An aspartate sits on one of the helices of the molecular chaperone DnaK from Ectobacillus, with acidic neighbours on one side and a histidine and an isoleucine on the other. It offers a binder charge and hydrogen bonds right beside a greasy surface.

The target, possibly one domain of the protein: MDTATIYFDIRQELELIRRELRARLAQEQHQMYFMETSVELFGPVLTEEEAKRRTVLQHIQEDLKDVELALCKMDNGTYGVCEETGQTLSLRQLHIMPTARTMNELLYQRLQSV

The starting design, a 70-residue minibinder: DREAAIATLRRWLREARRPLGYFYAARFARVNGLLPEFARALSPGDLDFMRWYFPDDEEFREEFRFLEER

Computed backbone of the complex, before any changes:
Amino acid sequence: MDTATIYFDIRQELELIRRELRARLAQEQHQMYFMETSVELFGPVLTEEEAKRRTVLQHIQEDLKDVELALCKMDNGTYGVCEETGQTLSLRQLHIMPTARTMNELLYQRLQSV
Amino acid sequence: DREAAIATLRRWLREARRPLGYFYAARFARVNGLLPEFARALSPGDLDFMRWYFPDDEEFREEFRFLEER
Repeated sequence: MDTATIYFDIRQELELIRRELRARLAQEQHQMYFMETSVELFGPVLTEEEAKRRTVLQHIQEDLKDVELALCKMDNGTYGVCEETGQTLSLRQLHIMPTARTMNELLYQRLQSV
Repeated sequence: DREAAIATLRRWLREARRPLGYFYAARFARVNGLLPEFARALSPGDLDFMRWYFPDDEEFREEFRFLEER
């Protein structure tokens, strides 16, 4: 069974996730621009809301970077390989976390990034 | 081994601050038969965040469908 067939469903999921994240990113960027340019209309009351939306924007950007890297690896033929050991990541782990780069990433770095 | 999986799920939820983190935790719970434990671990704020972030994506809604029935 070739690798394009093995990862086909995962790639389809990553492409859907990328599309959704890009749409969310554009929506949040538009809201941030509107809030930043509307200081005269809304005043300083926006500062707490701006901070919350800026945090959401950062999280969308980080998730999008992870998805883009995974898709890039699929294009280059390097997807599904642990960056630290060179061993193949299991399909079960990749179906749970398709953006995983190492065997340990599921447990620590992704979940501790905040 | 079930207790280890529950501990892993709780750690992921405690540390999940990004939308894909919640998605991965829900998928882990579904694959391991831990959806009741996942549902009990979520706060009302977590549910509101997940609904806000994944409003109309059918793939993401499948992963969270059980939450809308709570």

That aspartate is the target's Asp63, and the starting binder meets it with Arg18 and Leu20. Each variant edits the best design so far, the baseline. All structures are models, and all effects on binding are computed from them rather than measured.

## A4E+W12M+E63I

Set against the starting design, A4E+W12M+E63I is predicted to bind far better. The binder's Glu4 reaches the target's Tyr108, where alanine had no steady contact. Its Met12 settles against the target's Leu106, which tryptophan only grazed, perhaps because a flexible chain fits more easily. Binder position 63 stays out of contact. The whole pose also shifts, so no single edit gets the credit. This is the new baseline.

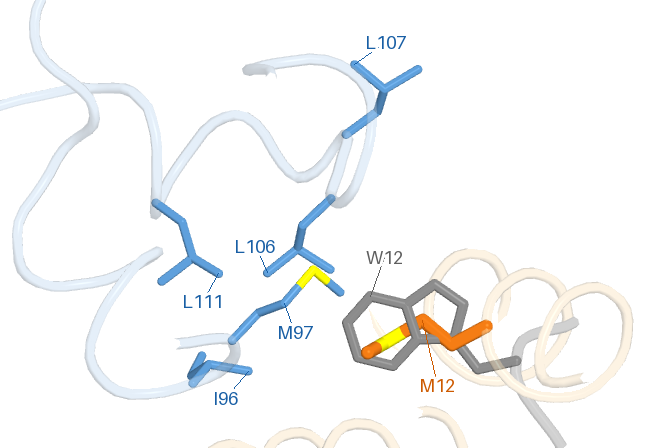
W12M near the target's Leu106 and Leu107, with the old side chain gray, the new one orange and target residues blue. The close-ups each come from a single predicted structure, whose polar contacts are dashed; a bond that most other predictions lack is treated as absent in the text.

## Y24M

If I had to sum up the prediction for Y24M, it'd be much worse. The binder's Tyr24 lies against the target's Met97, Pro98 and Thr99 and hydrogen-bonds to the threonine. With methionine, the model finds no convincing way to dock. This loop probably needs the ring, the hydroxyl or both.

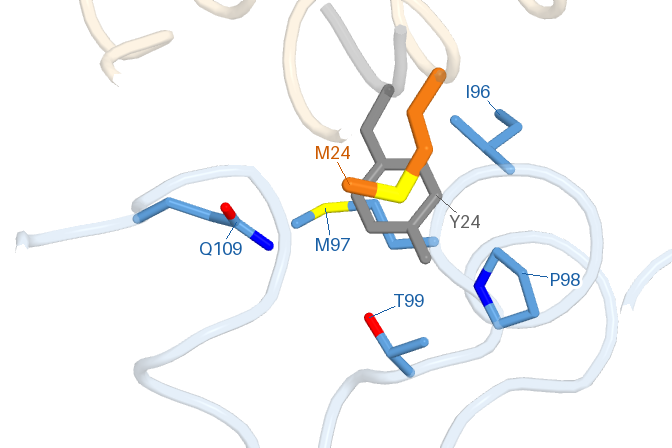
Y24M beside the target's Met97, Pro98 and Thr99.

## A7E+F49Y

In this binder, A7E+F49Y boosts predicted binding. The binder's Tyr49 keeps phenylalanine's contact with the target's Val56 and adds packing and a hydrogen bond with His59. Position 7 has no steady contact either way, making the new hydroxyl the likelier cause, though it isn't tested alone. Both edits join the baseline.

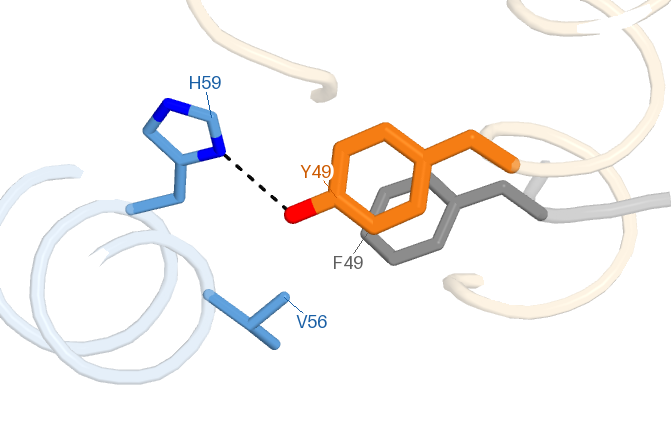
F49Y with the target's Val56 and His59.

## E7Q+E59I

Next to the baseline, E7Q+E59I comes out weaker in the model. The binder's Glu59 sits near the target's Glu13, and isoleucine removes that like-charge pairing but makes no steady contact of its own. Gln7 makes none either. Meanwhile, the binder's Arg27 loses its hydrogen bonds to the target's backbone, which may outweigh any relief.

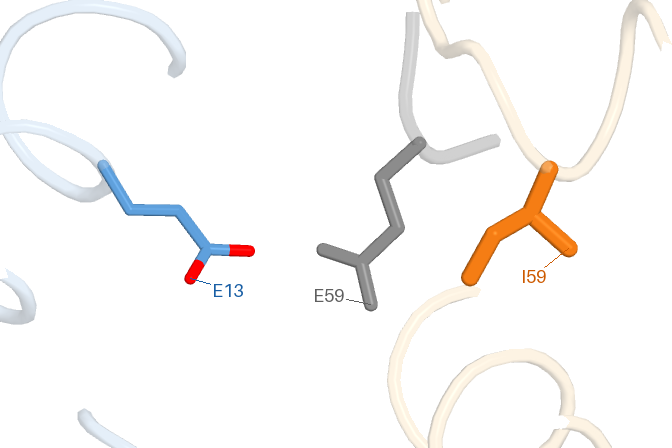
E59I near the target's Glu13.

## M12H+R27E

My verdict on M12H+R27E, going by the model, is far worse. The binder's Arg27 forms a salt bridge with the target's Glu13 and hydrogen-bonds to the backbone of His95 and Ile96. Glutamate keeps only the packing against Ile96, while the binder's His12 trades the target's Leu106 for Leu107. Charge reversal near an acid is the natural suspect, though either edit could contribute.

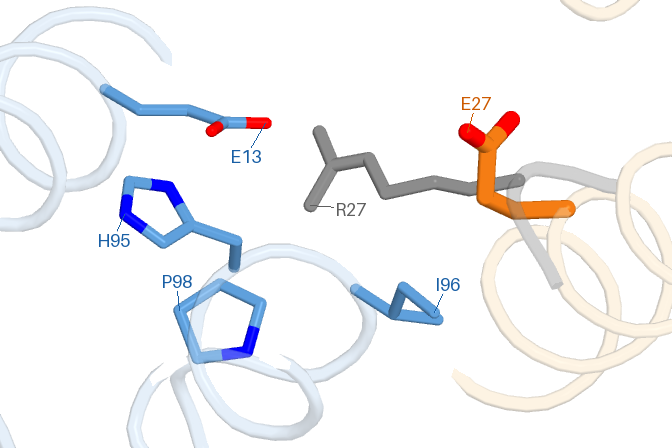
R27E among the target's Glu13, His95 and Ile96.

## E7S+W52M+Y53F

Together, E7S+W52M+Y53F reduce predicted binding. The binder's Tyr53 hydrogen-bonds to the target's Asp63 and the backbone of His59 and Ile60. Phenylalanine, lacking the hydroxyl, keeps nearby packing but loses those bonds. The binder's Met52 holds the target's Arg24 but gives up tryptophan's contacts with Glu28 and Val56, and Ser7 has no steady partner. Either aromatic swap could explain the decline.

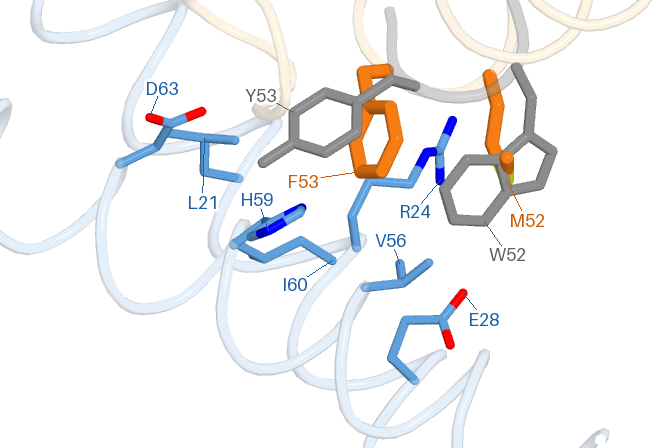
W52M and Y53F with the target's Arg24, Val56, Ile60 and Asp63.

## R27L+F28Y+N32D

Compared with the baseline, R27L+F28Y+N32D is predicted to be greatly inferior. No reliable complex emerges. Leucine cannot reproduce the salt bridge from the binder's Arg27 to the target's Glu13, and Tyr28 adds a polar group where phenylalanine rested against the target's Ile96 and Leu106. The binder's Asn32 had no steady contact to lose. The edits' shares cannot be separated.

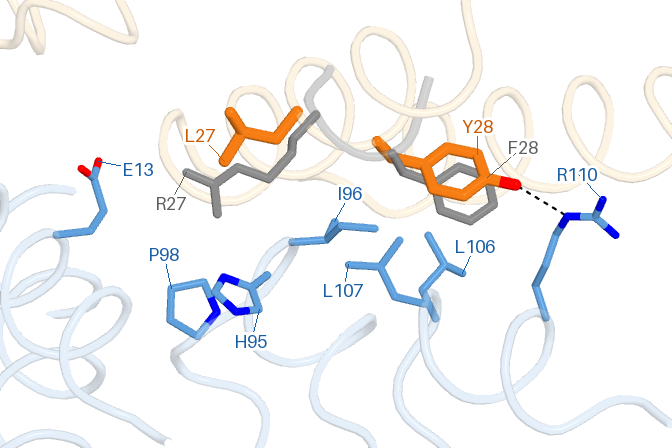
R27L and F28Y near the target's Glu13, Ile96 and Leu106.

## E59R

In a word, the prediction for E59R is better. The binder's glutamate near the target's Glu13 becomes an arginine that just brushes Gln12, Glu13 and Leu16. No steady salt bridge forms, so the benefit may come from a positive charge over an acidic patch, something isoleucine did not supply. The binder's Pro55 and Phe60 also pick up the target's Leu16 and Glu13, respectively. Arg59 enters the baseline.

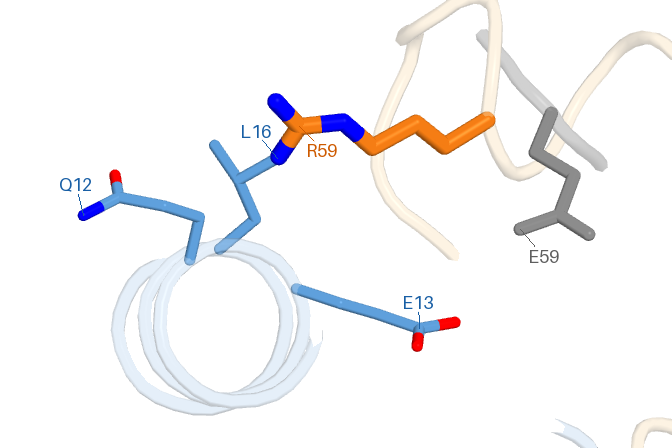
E59R beside the target's Gln12, Glu13 and Leu16.

## T8I+R18K

In this binder, T8I+R18K sharply reduces predicted binding. The binder's Lys18 keeps arginine's salt bridges to the target's Asp63 and Asp66 but no longer touches His59. Its Ile8 loses threonine's faint contact with the target's Leu106 and Tyr108, and its Glu4 leaves Tyr108 too. Both regions seem to loosen.

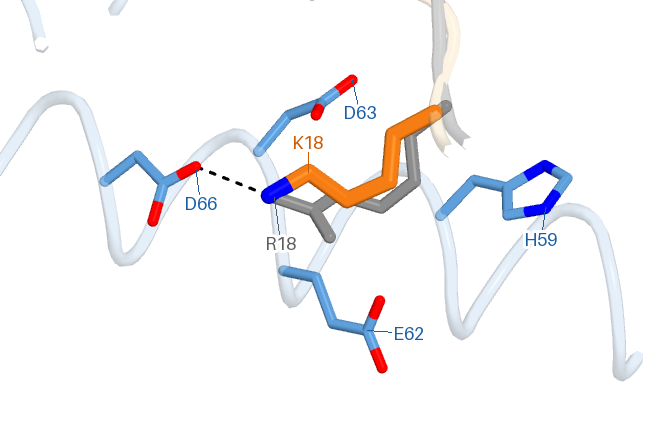
R18K with the target's His59, Asp63 and Asp66.

## E15N+R18K+Y24F

Against the baseline, E15N+R18K+Y24F is computed to bind much more weakly. This time the binder's Lys18 loses both the target's His59 and the salt bridge to Asp63. Its Phe24 still lies along the target's Met97 to Thr99 but cannot hydrogen-bond to the threonine. Binder position 15 stays out of contact. The missing polar bonds plausibly add up.

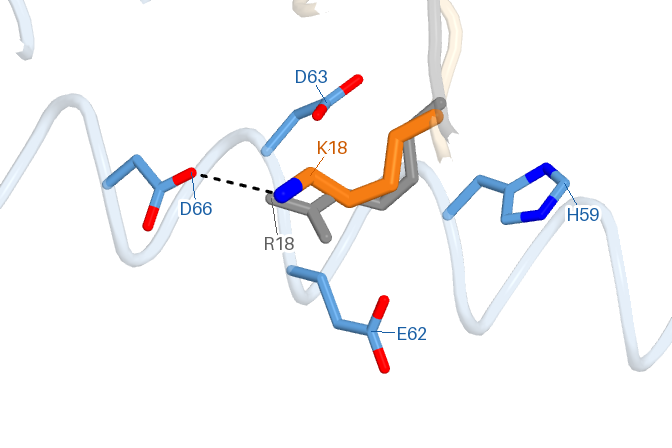
R18K facing the target's Glu62, Asp63 and Asp66.

## R18K

Summing up R18K alone, the model says worse. The binder's lysine again pairs with the target's Asp66 while losing His59 and the Asp63 salt bridge. Charge is unchanged, so arginine's broad, flat tip probably spans this cluster better. The drop is milder than in the two combinations, suggesting that their other edits carry costs too.

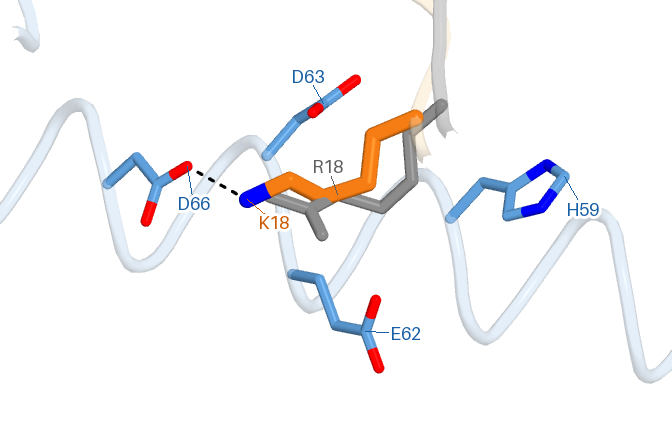
R18K amid the target's His59, Glu62, Asp63 and Asp66.

## N32W+Y53K

Here, N32W+Y53K greatly weakens predicted binding. The model cannot place the binder with any certainty. Its Tyr53 had nestled among the target's Leu21, His59, Ile60 and Asp63, and lysine, though it could pair with the acid, has no ring to fill that space. Bulky Trp32 may also interfere where asparagine only skimmed the target's Tyr108.

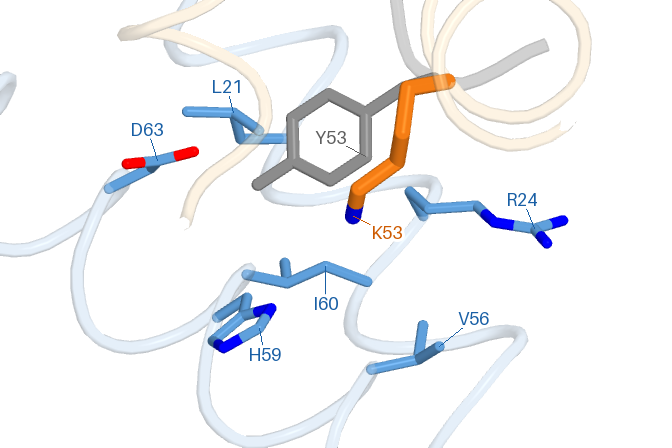
Y53K among the target's Leu21, His59, Ile60 and Asp63.

## D57S+F60M

The D57S+F60M variant falls short of the baseline in predicted binding. The binder's Phe60 covers the target's Glu13, Leu16 and Ile17, whereas methionine finds no steady contact. Its Ser57 exchanges aspartate's contact with the target's Leu16 for a backbone hydrogen bond to Glu20. The lost hydrophobic cover is a likely cost.

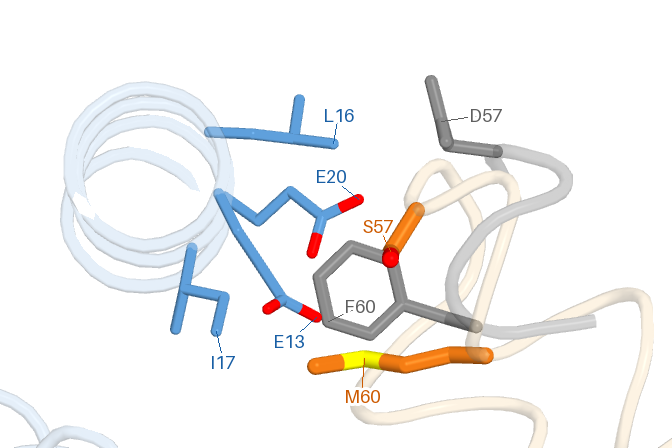
D57S and F60M near the target's Leu16, Ile17 and Glu20.

## L20Y

One word for the L20Y prediction would be worse. The binder's Tyr20 reaches the target's Ile17 and Leu21, but loses the backbone hydrogen bond that leucine made to Asp63. The binder's Tyr24 also lets go of the target's Thr99. The larger ring appears to gain packing by displacing useful bonds.

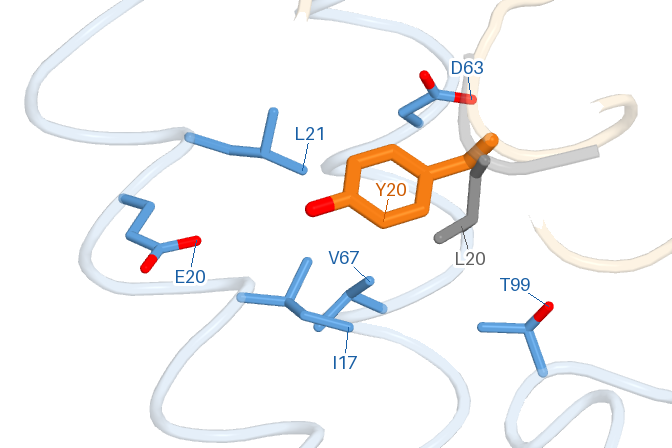
L20Y with the target's Ile17, Leu21, Asp63 and Thr99.

## R18H+F28L+F60M

In this binder, R18H+F28L+F60M cuts predicted binding steeply. The binder's His18 still touches the target's His59 and hydrogen-bonds to Asp63, but the salt bridges vanish, as expected for a mostly neutral side chain. Its Leu28 keeps the target's Ile96 while losing Tyr108 and Leu111, and its Met60 again has no steady partner. Any of these losses could matter.

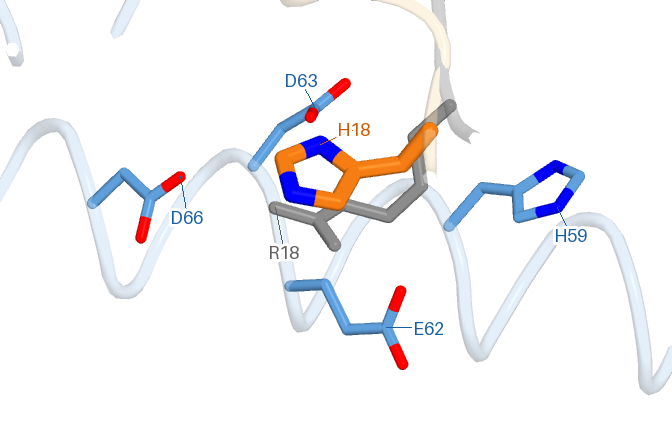
R18H beside the target's His59, Asp63 and Asp66.

## R17I

Set beside the baseline, R17I is predicted to be far inferior. The binder's Arg17 hydrogen-bonds through its backbone to the target's His59, which isoleucine merely grazes. Farther off, the binder's Pro55 loses the target's Leu16 and Glu20. A branched side chain may reshape the loop, but the contacts don't fully explain so large a drop.

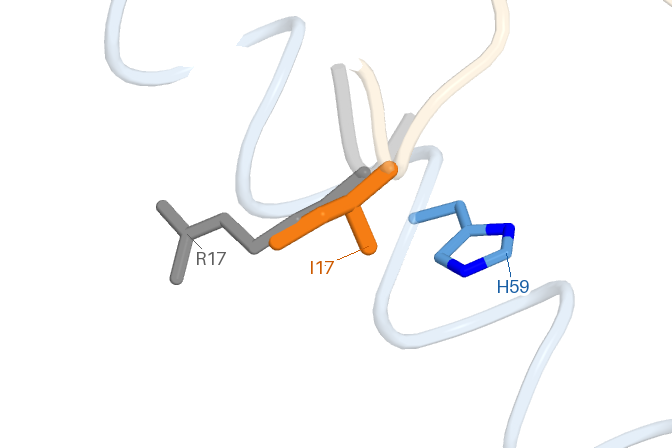
R17I next to the target's His59.

## The design and its target

The best design carries A4E+A7E+W12M+F49Y+E59R+E63I. It has a confidently modelled interface and is predicted to bind far better than the start.

Its sequence: DREEAIETLRRMLREARRPLGYFYAARFARVNGLLPEFARALSPGDLDYMRWYFPDDERFREIFRFLEER

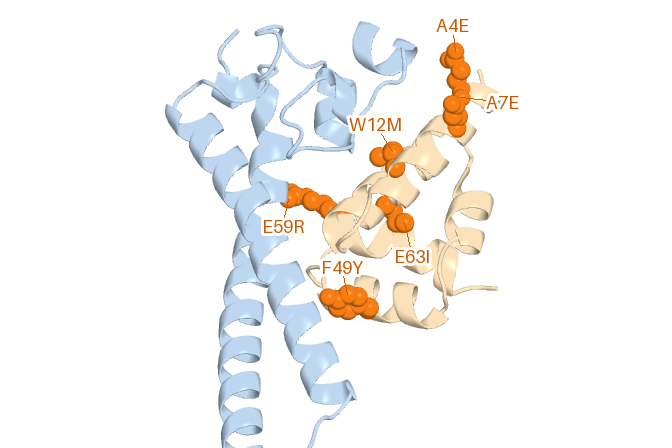
The final complex, with the target pale blue, the binder pale orange and side chains that differ from the start as orange spheres.

Around the target's His59, Asp63 and Asp66, the predictions favor arginine at binder positions 17 and 18, a compact leucine at 20, and tyrosines at 49 and 53 that both pack and hydrogen-bond. Near the target's Glu13, they favor positive charge from the binder's Arg27 and Arg59.

The target's hydrophobic patches seem to want rings: the binder's Tyr24 along Met97 to Thr99, Phe28 at Ile96, Trp52 at Val56 and Phe60 over Leu16 and Ile17. Flexible Met12 appears to suit the target's Leu106. Much of this rests on combined edits, with the clearest evidence at binder positions 17, 18, 20, 24 and 59.

The predictions argue against acids facing the target's Glu13, against stripping rings or hydroxyls from the binder's contacting aromatics, and against extra bulk at its position 20. Even lysine for its Arg18, which keeps the charge, is expected to cost binding.